Student: The target is a bacterial cupin type-2 domain-containing protein: MTKEEFSKIDKFGVCEPNEAFAKYFIGQSFLKPLTDTKKGEFPIFNVTFEPGCRNNWHVHHAMKGGGQVLICTAGNGWYQEWGKEAVSMEAGSIVVIPANVKHWHGAKKDSWFSHITFEPAGEGTSNEWLEPVSDEEYGKLGE

The starting nanobody, numbered sequentially, is: EVQLVESGGGVVQPGGSLRLSCVASRITYKLGLMAWYRQTPGNQRDWLATIERRGVTNYADSVKGRFTVSRDNAKNTVYLQMNSLRPEDTALYYCRDAERDYWGQGTLVTVSS

Predicted complex (target, then binder):
Amino acid sequence: MTKEEFSKIDKFGVCEPNEAFAKYFIGQSFLKPLTDTKKGEFPIFNVTFEPGCRNNWHVHHAMKGGGQVLICTAGNGWYQEWGKEAVSMEAGSIVVIPANVKHWHGAKKDSWFSHITFEPAGEGTSNEWLEPVSDEEYGKLGE
Amino acid sequence: EVQLVESGGGVVQPGGSLRLSCVASRITYKLGLMAWYRQTPGNQRDWLATIERRGVTNYADSVKGRFTVSRDNAKNTVYLQMNSLRPEDTALYYCRDAERDYWGQGTLVTVSS
């Protein structure tokens, strides 16, 4: 399935290559701002992953609040917290990721995956990118 | 609410250097993963460089070796050092907090004889 074909399935659309974050992904991802922060709107993104694409392990740090919300809009993906089993995501799936939790997410090996994301309000927030999710570890996951 | 403010743009001769700065409008806002872009009239913004909070950097091939991104977390500021400037580097330069999609207003760099 091509990017253009998947864009017709994902109602929020697929946009530009995620160049600024490319170092923290295995595979190709795309980032589309859904709101206009120049107008003071709260930042919301649609993020799209090609089959097999996933981000590195990472943490959304906060002293209070924070974290990350994922809402799958199309395709099939994985979410995994460090030390826990991976969880499947499909259209309509919502994952609320607590601050200070090491996690990753991405597409399943044979599927595109898109999700809306935003960071809940928090104090002392920062993001930390860690090691890649190796092909070996990723390959242990099922369908 | 939060604005990023670029400065340091100007007119420079080919082969010259400029240092751009980017600071958040609020002192309590900590800069996240920061990136520099540039834009010429009628074109999309081009990604140039990224710097993590911890100082790890990445560059587009078009500027690697000539541009250096750095940051001073104590001053809540990110910098773009541009060396060996060429006429094709003439553009409006933007900083971005890529984690939150906050952009500055841009600072104009003109490279001309």

Tutor: All structures and binding changes here are computed predictions, not observations.

Student: Does A35->S make the binder less effective?

Tutor: Yes, predicted binding is weaker. The binder's A35, in CDR1, only grazes target A20. With serine, the model cannot place the binder reliably, so any explanation is tentative, but a hydroxyl may suit this spot poorly.

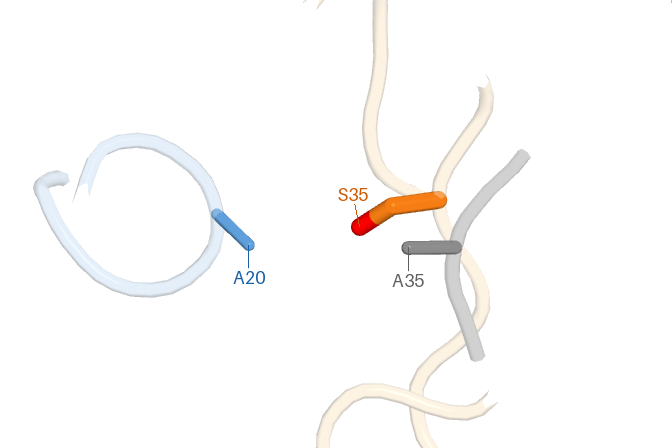
A35->S beside target A20, with the old side chain gray, the new one orange and target residues blue. In every panel, a dashed line is a polar contact in that particular model; only those that persist from model to model count as bonds in the text.

Student: Gain, loss or no change from A35->I?

Tutor: A predicted loss, again with an uncertain pose. Since polar and hydrophobic replacements both fail, there may be little room beyond alanine's methyl group.

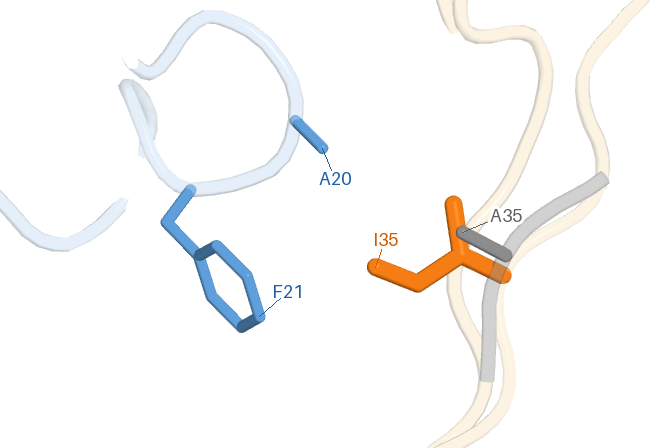
A35->I near target A20 and F21.

Student: What does N58->W do to binding?

Tutor: Predicted binding becomes much stronger. In CDR2, asparagine only brushed target K23. Tryptophan lies against target A20, F21, K23 and Y24 and hydrogen-bonds to the backbone of E19 and A20. Its broad ring probably covers this helical patch well enough to outweigh a lost hydrogen bond between binder E52 and target Y24. This design becomes the current lead.

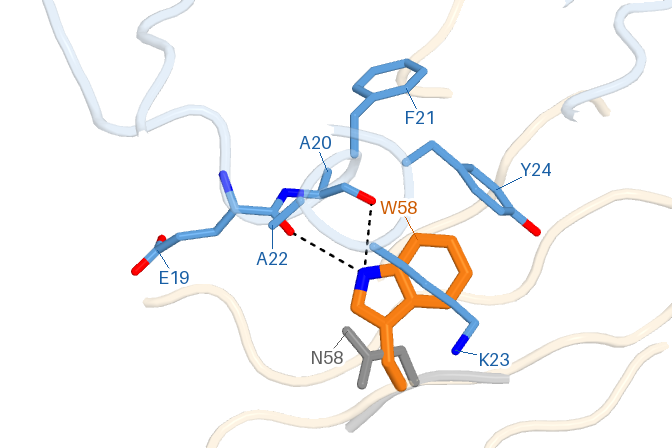
N58->W with target E19 through Y24.

Student: Which way does L33->Y shift affinity?

Tutor: Sharply downward, the model predicts. The binder's L33, in CDR1, rests against target F21, whereas the tyrosine design has no dependable pose. A larger, rigid ring with a hydroxyl may not fit where leucine does.

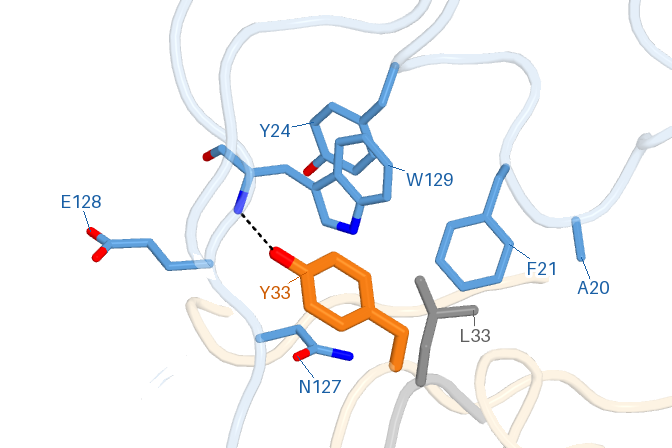
L33->Y among target residues including F21, Y24 and W129.

Student: Does K30->A/R54->H weaken the binder?

Tutor: No, predicted binding improves. In CDR1, K30 had no lasting contact, while alanine nestles against target S126 and forms a backbone-to-backbone hydrogen bond with T125. In CDR2, H54 gives up arginine's salt bridge to target E128 and finds no steady partner. Elsewhere, binder R53 gains a hydrogen bond to target S126, and binder R100 a salt bridge to target E119. The loops may settle closer, though neither swap can be credited alone. Both enter the current lead.

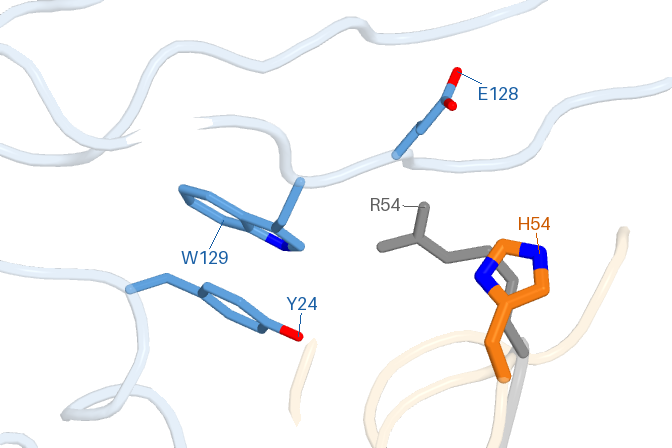
R54->H near target Y24, E128 and W129.

Student: Is A98->G a gain, a loss or neutral?

Tutor: A large predicted loss. The CDR3 alanine presses against target F21, which glycine hardly reaches. Losing that methyl probably leaves a gap and loosens the loop, and an added hydrogen bond from binder W58 to the backbone of target A20 does not compensate.

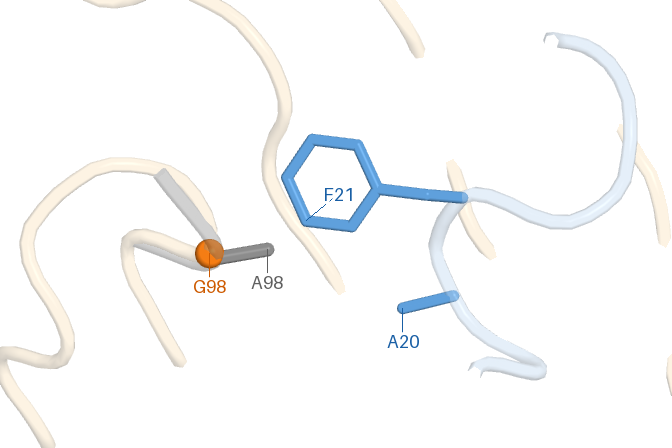
A98->G beside target A20 and F21.

Student: What follows for binding from E99->D/R100->Y/D101->N?

Tutor: It is predicted to strengthen. In CDR3, the shorter D99 loses glutamate's hydrogen bond to target N127 and keeps only light contacts. Y100 trades arginine's salt bridge with target E119 and hydrogen bond to T125 for packing against P43 and E119, plus a hydrogen bond to E119. N101, like aspartate, touches target P33 and F45 and bonds through the backbone with T37. The new ring is a plausible contributor, but the swaps are not separated. All three join the current lead.

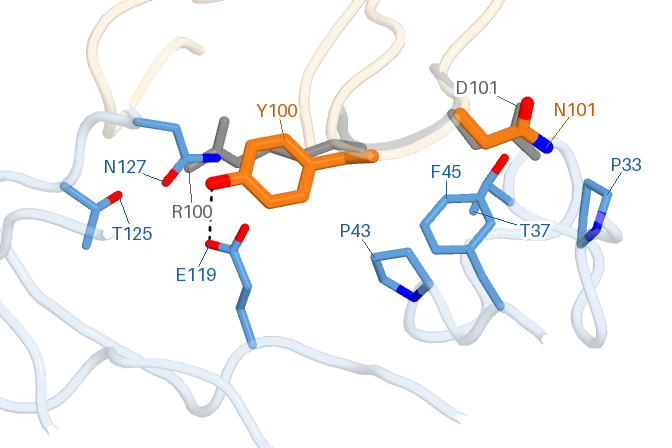
R100->Y and D101->N with target residues including P33, T37, P43, F45 and E119.

Student: Where does E52->D/V56->I move affinity?

Tutor: Neither way appreciably, by prediction. In CDR2, aspartate keeps glutamate's contact with target Y24 and adds a hydrogen bond, while isoleucine leans on target K23 as valine did. Binder R53 also picks up target E128 and the N127 backbone. These extra contacts bring no evident benefit, so the current lead stays.

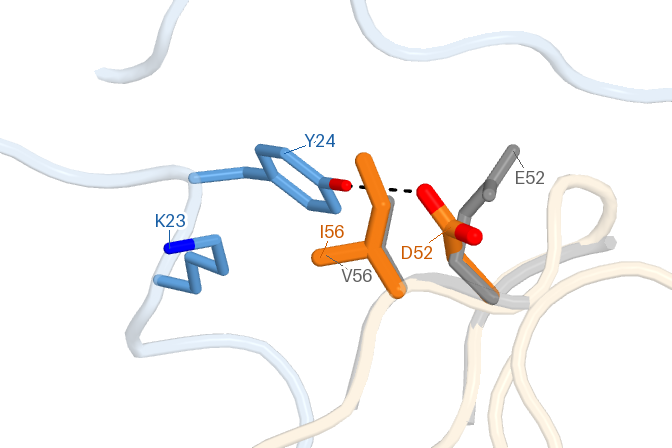
E52->D and V56->I beside target K23 and Y24.

Student: Is the binder less effective with Y29->F/R53->P/Y100->S?

Tutor: Yes, far less in the model. F29 retains little of tyrosine's contact with target T125, P53 loses arginine's hydrogen bond to target S126, and S100 loses the ring's grip on target P43 and E119. The backbone bond from binder A30 to target T125 also disappears. All three CDRs give something up, so the blame cannot be narrowed.

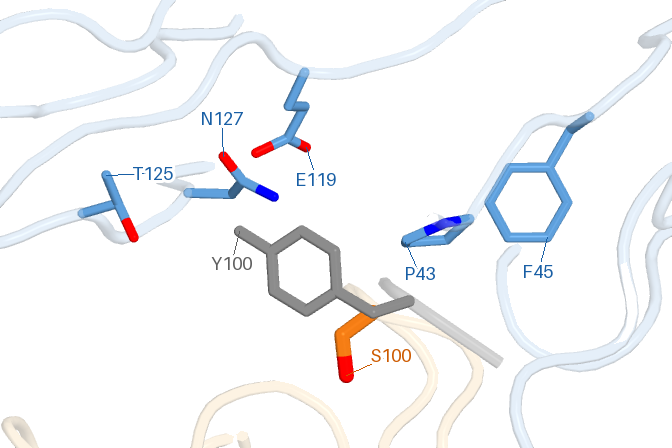
Y100->S near target residues including P43, F45 and E119.

Student: Any gain or loss from E52->D alone?

Tutor: Essentially no predicted change. The hydrogen bond to target Y24 and binder R53's extra contacts return, so they do not require I56. Either acidic side chain seems acceptable, and the current lead keeps E52.

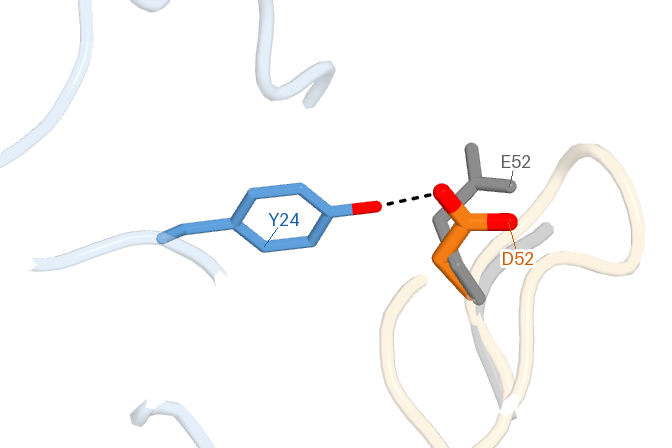
E52->D beside target Y24.

Student: How does A35->E/D99->L affect binding?

Tutor: Predicted binding becomes much weaker, with no trustworthy pose. Binder A35 sat lightly against target A20, and binder D99 against target F21, F45 and N127. A long, charged glutamate could crowd position 35, consistent with the earlier swaps there, but leucine's share is unknown.

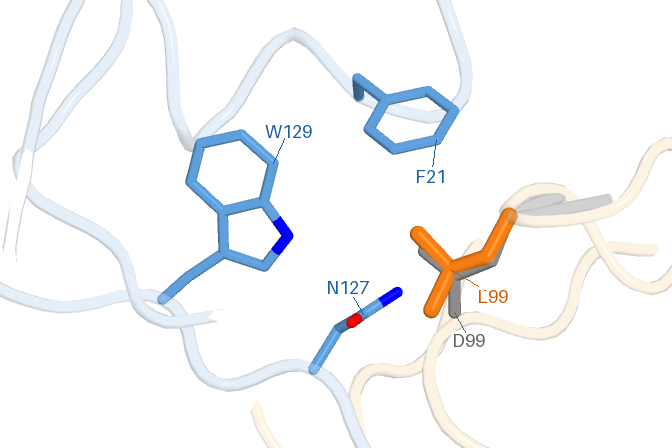
D99->L, laid onto the earlier design's pose, near target F21, N127 and W129.

Student: In which direction does V56->I/T57->P push affinity?

Tutor: Downward, as computed. Binder position 57 has no steady target contact before or after, yet its neighbours suffer: I56 only skims target K23, E52 leaves target Y24, and W58 loses its bond to the backbone of target E19. I56 was tolerated alongside D52, which casts suspicion on proline.

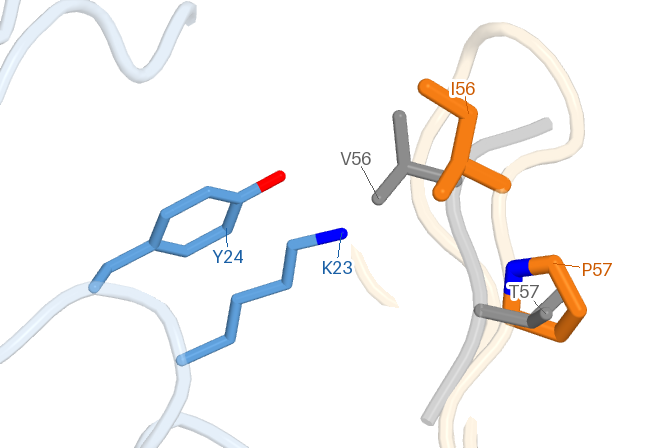
V56->I and T57->P near target K23 and Y24.

Student: Does T50->E reduce the binder's effectiveness?

Tutor: Yes, predicted binding falls steeply. This CDR2 threonine touches target A20 and hydrogen-bonds to its backbone. Glutamate gains a salt bridge to target K23 but loses that hydrogen bond, while binder W47 parts from target E19 and A20, and binder E52 from target Y24. The longer side chain probably pries apart a close fit.

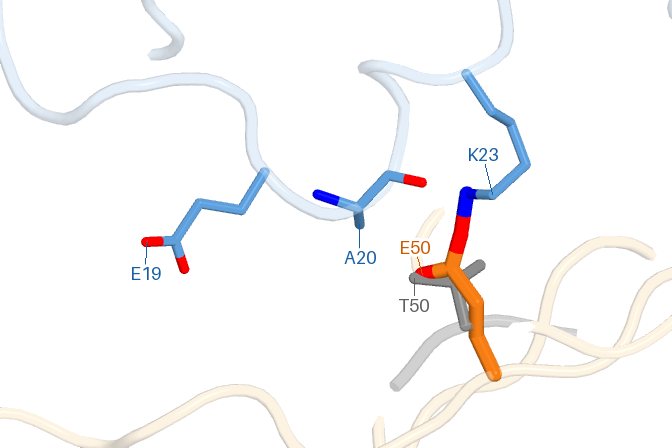
T50->E with target E19, A20 and K23.

Student: Does Y29->V/A98->V/Y102->D bring gain, loss or no change?

Tutor: A large predicted loss. V29 scarcely reaches target T125, and binder A30's backbone bond there disappears. V98 touches target A20 as well as F21, but binder T50 loses its packing against A20, perhaps through crowding. D102 replaces ring contact with target T37 by a hydrogen bond. No swap's effect is isolated.

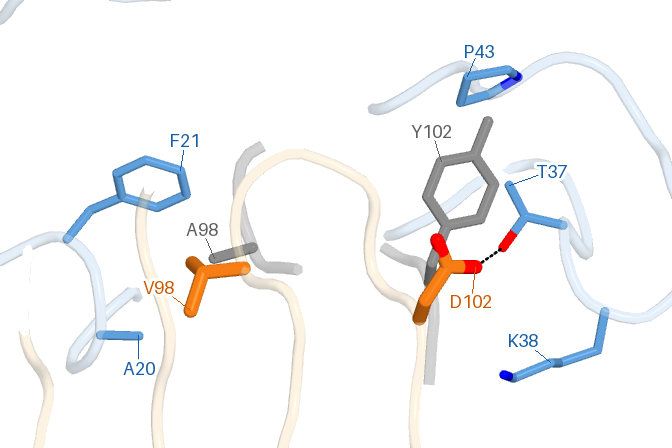
A98->V and Y102->D near target residues including A20, F21 and T37.

Student: What is the consequence of T57->P alone?

Tutor: Predicted binding weakens, so proline is enough to do harm. It makes no lasting target contact, but binder E52, V56 and W58 lose interactions with target Y24, K23 and E19, respectively. Proline restricts the backbone and removes its amide hydrogen, which probably misaligns these neighbours.

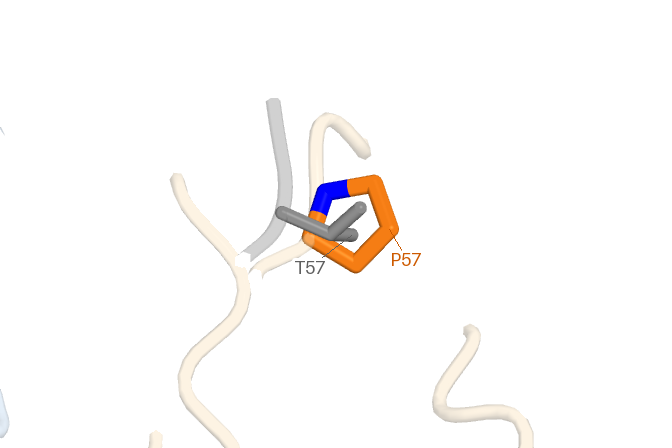
T57->P, with no target residue close enough to draw.

Student: Which design is best overall?

Tutor: The one carrying K30->A/R54->H/N58->W/E99->D/R100->Y/D101->N, with a confidently modelled interface and far better predicted binding than the start: EVQLVESGGGVVQPGGSLRLSCVASRITYALGLMAWYRQTPGNQRDWLATIERHGVTWYADSVKGRFTVSRDNAKNTVYLQMNSLRPEDTALYYCRDADYNYWGQGTLVTVSS

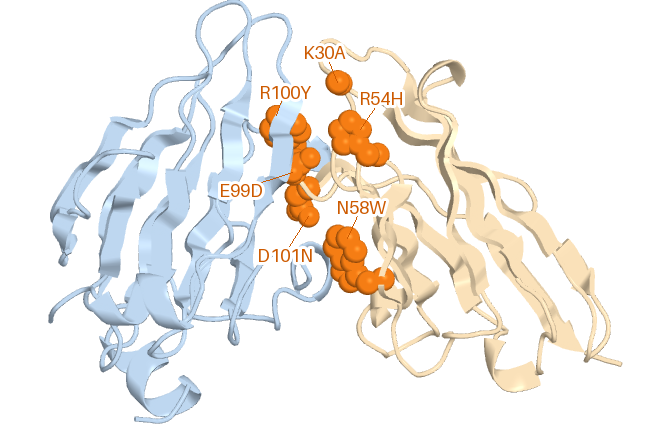
The final complex, target pale blue and binder pale orange, with side chains that differ from the start as orange spheres.

Student: What does this target want from a binder?

Tutor: The predictions favor close coverage of the target's stretch from E19 to Y24. On the binder, that means a broad aromatic, W58, supported by W47, the compact hydrogen-bonding T50, the aliphatic L33 and small alanines at 35 and 98. Position 52 accepts either acid.

With less certainty, because the swaps came in groups, they favor binder Y100 against target P43 and E119, N101 against target P33 and F45, and Y102 against target T37. Likewise, binder Y29, A30 and R53 hold the target's T125 and S126.

They disfavor enlarging binder position 35, tyrosine at 33, glycine at 98, proline at 57 and glutamate at 50. A new salt bridge or hydrogen bond is no guarantee of better predicted binding, especially when it costs the surrounding fit.